Engineer: The target is a peptidase M10 metallopeptidase domain-containing protein from Microbacterium.

Target sequence: MTVNGERIDWLKKMATGQNIGYWIAPGNEYTTSIPNAVQKIMYPSGMSNPMVLWKTTVNSNSNMDFYQYYSSSSTEPVAKTTSHRKNASGNYYAMLPSDKDTYNWVYAEVRLNDYHMDGLTNTKREAVIVHEMLHGYGLRDLYNNANQASIMFGSVSGTATRLTSDANSILNAKY

Starting minibinder: MEKKLIENIEIVESKVPNVYYVVFKFSDGSVKQFELKKEDGKWKIAPGQTLTPKELKEVKKIL

A model of the two together, with the target as the first chain:
């Protein structure tokens, strides 16, 4: 699917992504913002989608895990998400971006950069977390300024604070 | 006025083999977390992580 001339999604998806557990690592500071972002994905105002996420304290039950890290580097993003497959030995490994047009995945690791997150409002932190979770479901960053209102806009200068209709349409099409 | 002190260090494992997160809890109640990788039996701080010299010294004690 394209939005204003940009491709908003990969061809593949998280294989079981309609109904997954999510897990927040011990020591993560965003224990309110993460559940709030989950609610914004499951219950978007004025829209609907089939997504179900449930919080688990048992790491083996989750398909989406939240960690944080700390980097003051100007080249490090506010957050990043990595999709993973299992190899023949059952070990998780990170996908290359181009792999997401060829293979489904089974696990997304969301990492929040605490250095940059500290500079944001609670509303914007939640929007960043929603954005990263959507990467885990198969959505891509958008860079044309015509897409600045999309939740998938690839910069904190984006204006969305909630799941937007373009991303919600992808969730309904893929899951 | 004294700088904040590291009160607790916890290691959290990733599902991804050889990837770990170290959680620092400080005396003021704040938390800082870093990604570590285990390569060839040795722990290494993941690229792009920002640690102070004091934090780096404490991480090396657990390596």
């Amino acid at each position: 699917m394209t939005v204003n001339g940009e491709r908003i999604d990969w061809l593949k998806k998280m294989a079981t992504g309609q109904n997954i557990g999510y897990w927040i690592a011990p020591g993560n500071e965003y224990t309110t913002s993460i559940p709030n972002a989950v609610q914004k994905i499951m219950y978007p105002s004025g829209m609907s989608n089939p997504m179900v996420l449930w919080k688990t304290t048992v790491n083996s039950n989750s398909n989406m895990d939240f960690y944080q890290y700390y980097s003051s580097s100007s080249t490090e993003p506010v957050a990043k998400t990595t999709s993973h497959r299992k190899n023949a030995s059952g070990n998780y490994y990170a996908m290359l971006p181009s792999d997401k047009d060829t293979y489904n995945w089974v696990y997304a690791e969301v990492r929040l950069n605490d250095y940059h997150m500290d500079g944001l409002t609670n509303t914007k932190r939640e929007a960043v977390i929603v954005h990263e979770m959507l990467h885990g479901y198969g959505l891509r960053d958008l860079y044309n300024n015509a897409n600045q209102a999309s939740i998938m806009f690839g910069s904190v200068s984006g204006t969305a604070t909630r799941l937007t209709s373009d991303a919600n349409s992808i969730l309904n099409a893929k899951y | 006025m004294e700088k904040k002190l590291i009160e607790n260090i916890e290691i959290v494992e990733s599902k991804v083999p050889n990837v770990y997160y170290v959680v620092f809890k400080f005396s003021d109640g704040s938390v800082k977390q870093f990604e570590l990788k285990k390569e060839d039996g040795k722990w290494k701080i993941a690229p792009g992580q920002t640690l102070t010299p004091k934090e780096l010294k404490e991480v090396k004690k657990i390596l």

Analyst: All structures and binding effects here are predicted by computation, not measured.

Engineer: What happens with isoleucine in place of the binder's Val12 and serine in place of Val31?

Analyst: The pair is predicted to strengthen binding. Ile12, on the first strand, rests against target Pro26 as valine does. Ser31, on the third strand, trades packing against target Glu29 for a light touch, and binder Gln33 gains a hydrogen bond to the backbone of target Gly27. A small polar residue may suit this polar loop, though neither mutation is isolated. Both carry forward.

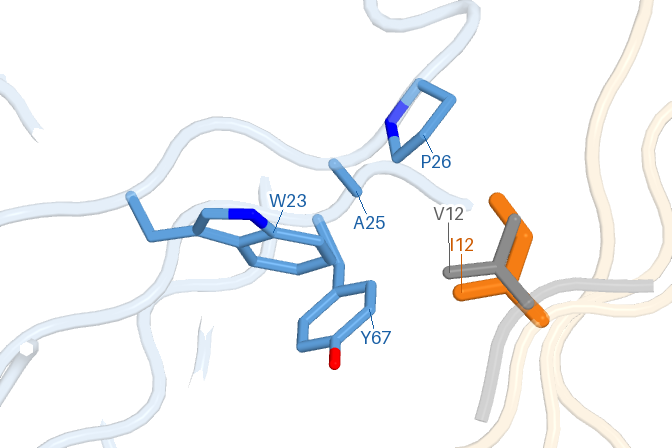
Isoleucine in place of Val12 near target Trp23, Pro26 and Tyr67, with the old side chain gray, the new one orange and target residues blue. The close-ups each come from a single predicted structure, whose polar contacts are dashed; some don't hold up in repeat predictions, and the text doesn't count them.

Engineer: Building on that, what about valine in place of Phe34 and leucine in place of Thr50?

Analyst: That is computed to be unfavorable. Phe34 packs against target Tyr70, which the smaller valine only grazes. Leu50 keeps threonine's backbone pairing with Tyr70 and reaches target Tyr115, but it has no hydroxyl, and the hydrogen bonds to target Ser72 disappear. Either loss could matter.

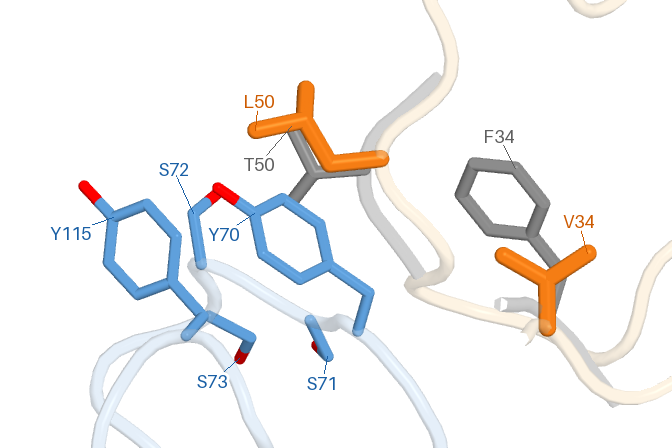
Leucine in place of Thr50 and valine in place of Phe34, with target Tyr70, Ser72 and Tyr115.

Engineer: And aspartate in place of Glu10, with histidine in place of Pro17?

Analyst: This design is less likely to bind, by the model. Position 10 has no lasting contact either way, and His17 meets target Asn91 as proline does. Proline's stiffening of the loop may be missed. Elsewhere, binder Glu35 sits near the like-charged target Glu109, and Gln33 loses its bond to Gly27.

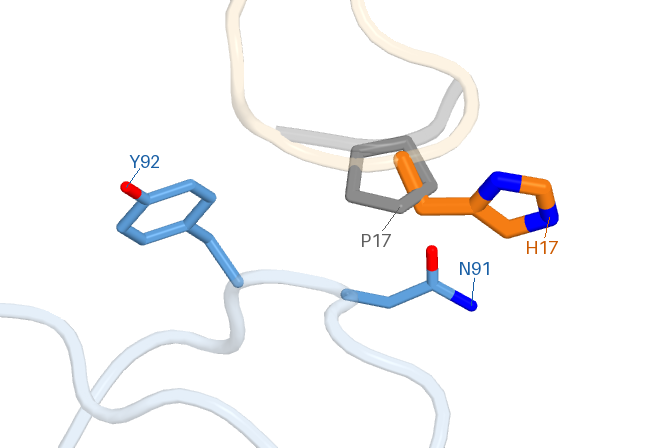
Histidine in place of Pro17, beside target Asn91 and Tyr92.

Engineer: Suppose valine in place of Phe34 comes with proline in place of Thr50?

Analyst: Binding is predicted to weaken sharply. Val34 has no sustained contact, and Pro50 only brushes target Tyr70 through Ser72. The same valine does less harm alongside leucine, which points to proline: lacking a backbone NH, it probably cannot keep the pairing with Tyr70.

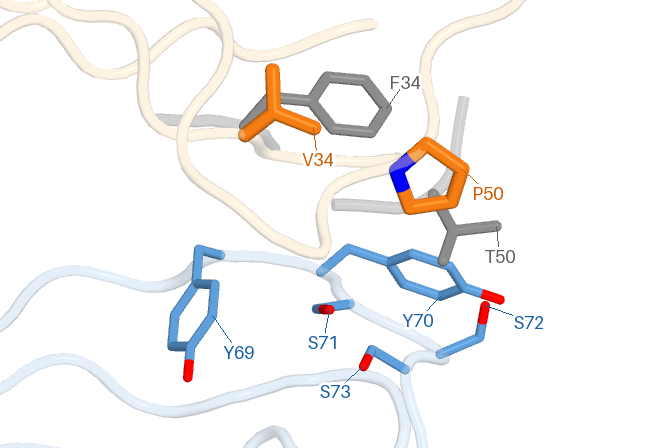
Proline in place of Thr50 and valine in place of Phe34, along target Tyr69 through Ser73.

Engineer: How about methionine in place of Glu10 and leucine in place of Ile12?

Analyst: Predicted binding is essentially unchanged. Met10 now reaches target Pro26, and Leu12 adds target Tyr67 to its Pro26 contact, while binder Lys15 loses a hydrogen bond to target Ser62. The extra nonpolar contact brings no net gain, so neither mutation is kept.

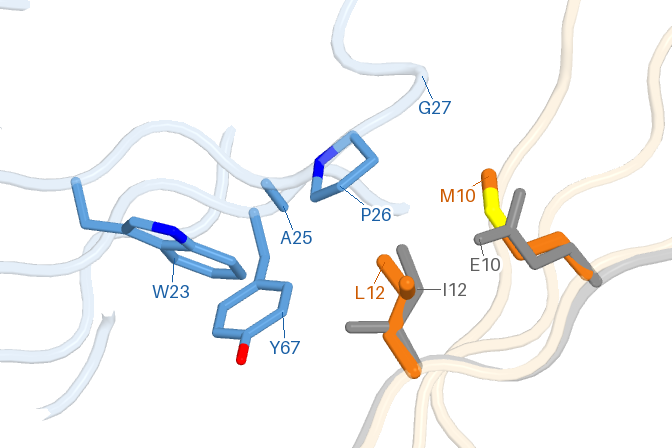
Leucine in place of Ile12 and methionine in place of Glu10, near target Trp23, Pro26 and Tyr67.

Engineer: What comes of methionine in place of Val16 and leucine in place of Pro17?

Analyst: They are predicted to destabilize the complex greatly. In the best design so far, these loop residues lie against target His84 and Asn91, respectively. The variant has no reliable placement, so its contacts are unknown. Longer, more flexible side chains may fit poorly here.

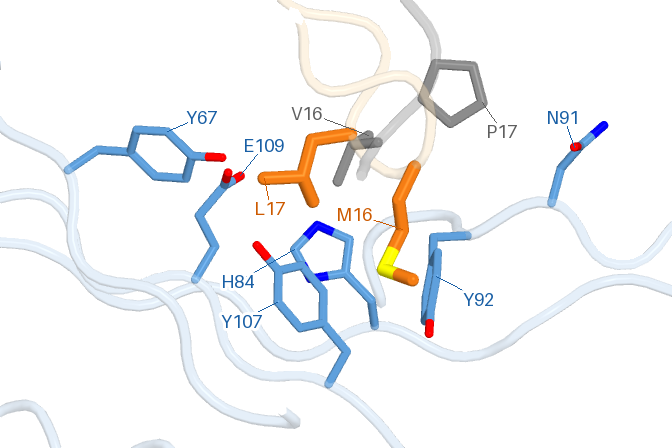
Methionine in place of Val16 and leucine in place of Pro17, overlaid on the earlier pose near target His84, Asn91 and Tyr92.

Engineer: Take glutamate in place of Lys15 and alanine in place of Gly48.

Analyst: The model makes this far less likely to bind, and settles on no binding position. Lys15, in the same loop as Val16, forms a salt bridge with target Asp65, hydrogen-bonds to target Asn59 and Ser62, and lies against target Tyr92 and Tyr107. Glutamate would face Asp65 with the same charge. Alanine could also disturb the Gly48 backbone bond to target Ser71.

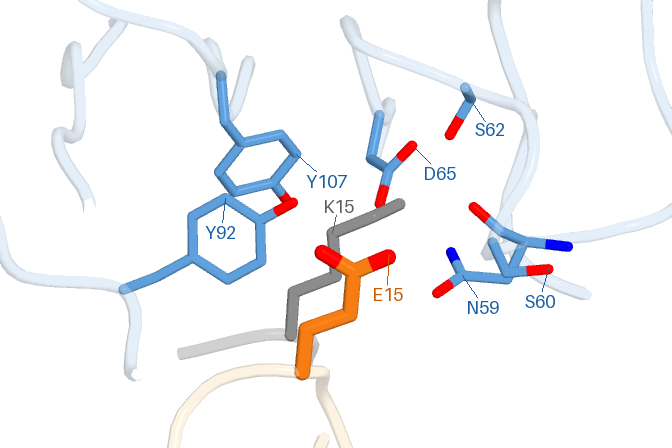
Glutamate in place of Lys15, overlaid on the earlier pose among target Asn59, Asp65, Tyr92 and Tyr107.

Engineer: What about isoleucine in place of Lys15, with asparagine in place of Pro17?

Analyst: The pair is computed to be highly unfavorable, with no trustworthy docking. Isoleucine might pack against the tyrosines, but it offers Asp65 no charge and Asn59 no side-chain hydrogen bond. Losing the proline beside Asn91 may contribute.

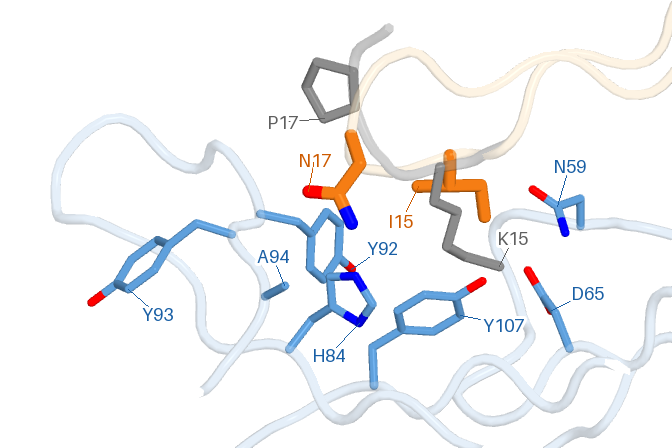
Isoleucine in place of Lys15 and asparagine in place of Pro17, with target Asp65, His84, Tyr92 and Tyr107.

Engineer: And arginine in place of Lys15, with tyrosine in place of Glu35?

Analyst: This is about as likely to bind as the best design so far, by the model. Arg15 preserves the Asp65 salt bridge and the tyrosine packing, and hydrogen-bonds to Asn59, Tyr92 and the Ser62 backbone. A long, positive side chain seems to be what fits. Tyr35 exchanges a salt bridge with target Arg111 for packing against it and target Tyr69, while binder Lys32, Gly48 and Gln49 lose contacts. Neither mutation is adopted.

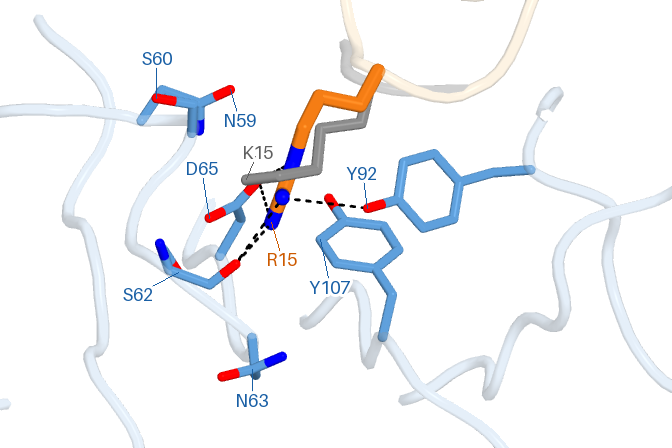
Arginine in place of Lys15, among target Asn59, Ser62, Asp65, Tyr92 and Tyr107.

Engineer: How does glutamine in place of Glu35 fare with proline in place of Thr50?

Analyst: A large weakening of binding is predicted. Gln35 holds Arg111 by a hydrogen bond instead of a salt bridge. Pro50 still lies on Tyr70, but the backbone pairing and the Ser72 bonds are gone. Proline is the likelier cause, since it fares badly here with either partner.

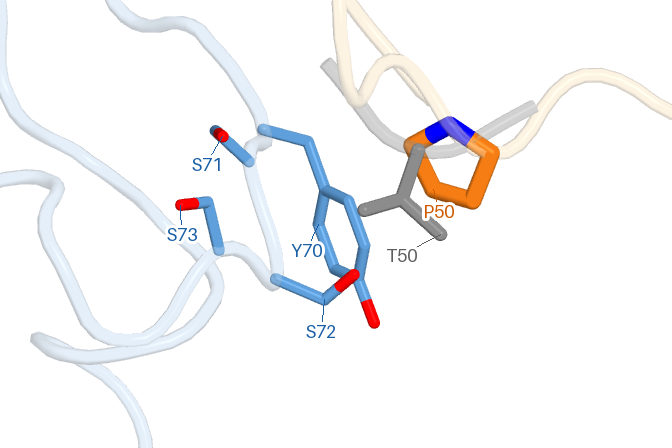
Proline in place of Thr50, beside target Tyr70 through Ser73.

Engineer: What about glutamine in place of Glu13 and isoleucine in place of the binder's Val59?

Analyst: These are predicted to stabilize the complex, and both join the best design so far. The contacts do not explain it. Position 13 only skims target Tyr67 before and after, and position 59, in the binder's helix, makes no persistent target contact. Gln33 even loses its Gly27 bond, and Thr50 its packing on Tyr70.

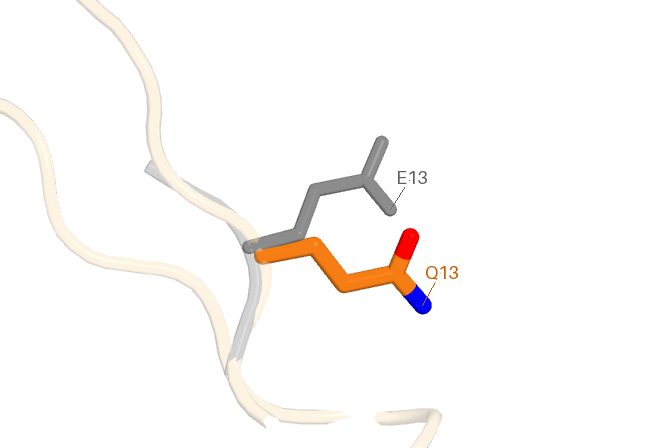
Glutamine in place of Glu13, with no target residue close enough to be drawn.

Engineer: From there, what does valine in place of Lys15 do with phenylalanine in place of Tyr21?

Analyst: The design becomes much less likely to bind, by the model, and its position is uncertain. Valine is short and uncharged, unsuited to Asp65. Tyr21, on the second strand, packs against target Tyr67, Glu109 and Arg111 and hydrogen-bonds to Glu109. Phenylalanine keeps the ring but lacks the hydroxyl for that bond.

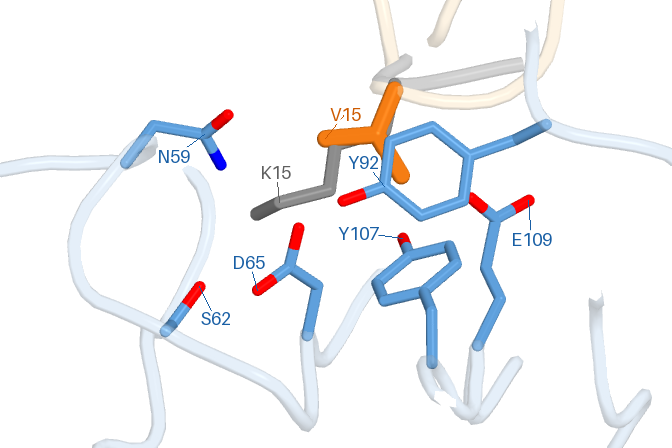
Valine in place of Lys15, overlaid on the earlier pose near target Asp65, Tyr92, Tyr107 and Glu109.

Engineer: And aspartate in place of Lys15, with leucine in place of Gln49?

Analyst: That is predicted to destabilize the complex severely, leaving no dependable arrangement. Aspartate would bring a negative charge toward Asp65 and lose lysine's reach along the tyrosines. Gln49 rests on target Tyr69, but leucine's own effect there cannot be separated.

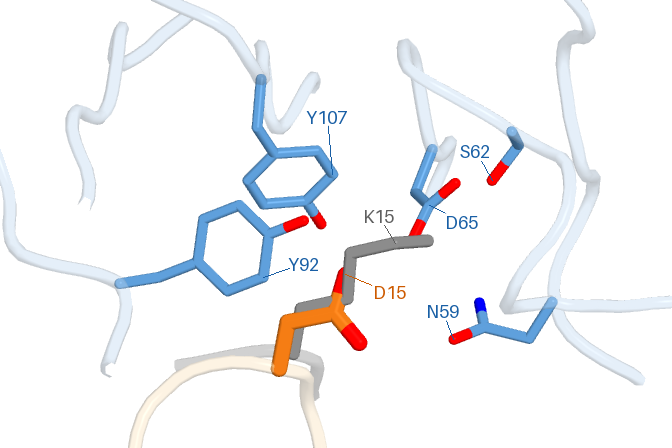
Aspartate in place of Lys15, overlaid on the earlier pose among target Asn59, Ser62, Asp65 and Tyr107.

Engineer: What of glutamine in place of Lys15 and glutamate in place of Tyr21?

Analyst: This step is computed to be very unfavorable, and no convincing complex emerges. Glutamine can hydrogen-bond but cannot form the salt bridge, suggesting that polarity alone is insufficient. Glu21 would also remove the aromatic ring and put a negative charge near target Glu109.

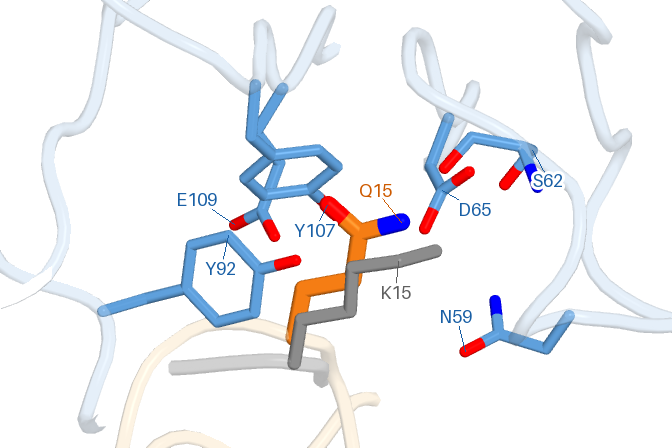
Glutamine in place of Lys15, overlaid on the earlier pose near target Asn59, Asp65, Tyr92 and Glu109.

Engineer: Consider aspartate in place of Lys15 with phenylalanine in place of Gln33.

Analyst: Predicted binding weakens drastically, and the model cannot place the binder with confidence. Gln33 hydrogen-bonds to the backbones of target Pro26 and Gln68, which a phenyl ring cannot do. Still, Asp15 alone might account for the result, so this says little about position 33.

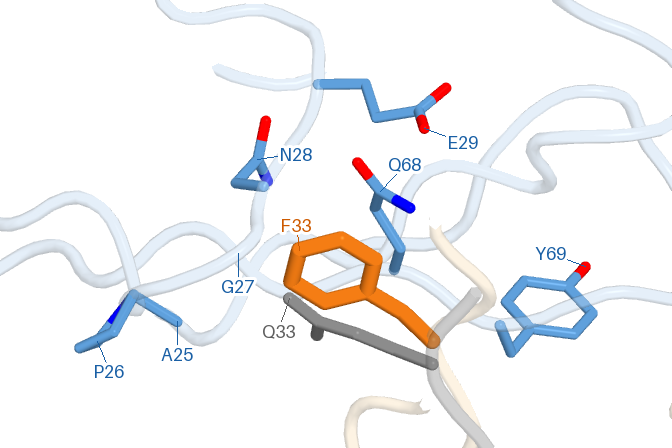
Phenylalanine in place of Gln33, overlaid on the earlier pose near target Pro26, Gly27 and Gln68.

Engineer: What about valine in place of Ile11 and lysine in place of Glu35?

Analyst: The pair is computed to be favorable, and both are kept. Position 11 has no regular target contact either way. Lys35 switches the salt bridge from target Arg111 to Glu109, and packs against Arg111 despite their like charges. Binder Val16 gains packing on Tyr92, Thr50 bonds to Ser71, and Gln33 regains Gly27, while Ser14 and Lys15 lose bonds to Glu109 and the Asn59 side chain, respectively. The new pairing may help, but lysine's share is not isolated.

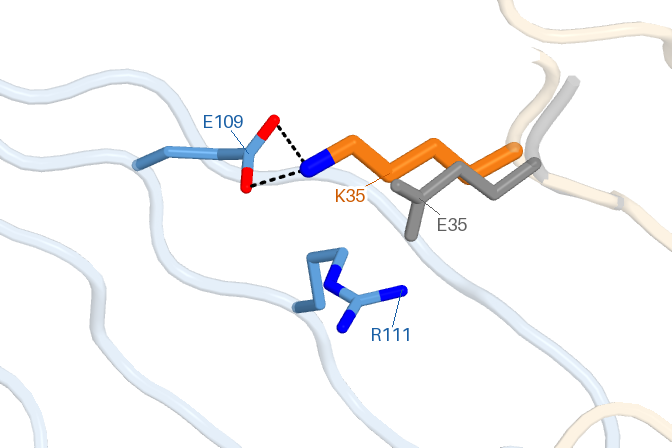
Lysine in place of Glu35, beside target Glu109 and Arg111.

Engineer: Which design comes out best overall?

Analyst: The one from that step, carrying Val11, Ile12, Gln13, Ser31, Lys35 and Ile59. By the model, it is far more likely to bind than the starting design, and its interface is predicted with confidence.

Final sequence: MEKKLIENIEVIQSKVPNVYYVVFKFSDGSSKQFKLKKEDGKWKIAPGQTLTPKELKEIKKIL

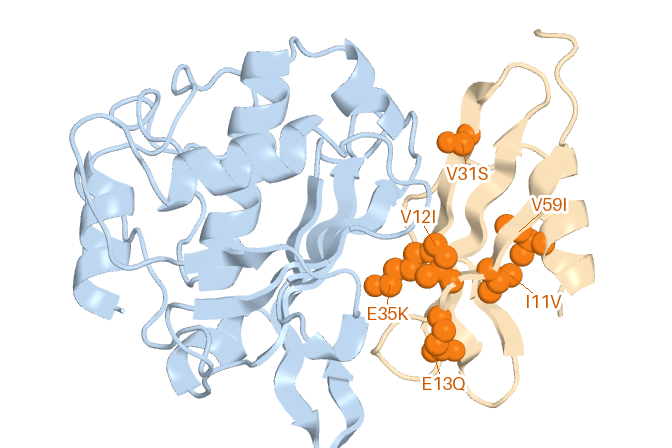
The whole final complex, with the target pale blue, the binder pale orange and side chains that differ from the start as orange spheres.

Engineer: So what does this target want from a binder?

Analyst: The predictions most clearly favor lysine or arginine at binder position 15, facing target Asp65, Tyr92 and Tyr107. Every neutral or acidic replacement fares far worse, though each comes with a second mutation. They also favor keeping compact Val16 and Pro17 against target His84 and Asn91, and Thr50, whose backbone pairs with target Tyr70 and whose hydroxyl suits the neighboring serines.

On thinner evidence, they favor an aliphatic residue at binder position 12 against target Pro26, serine at 31 by Glu29, glutamine at 33 by Gln68, phenylalanine at 34 on Tyr70, and Tyr21 and Lys35 engaging Glu109. Position 35 tolerates varied chemistry. The changes the predictions argue against most are removing the positive charge at 15, putting proline at 50, and enlarging 16 and 17 together.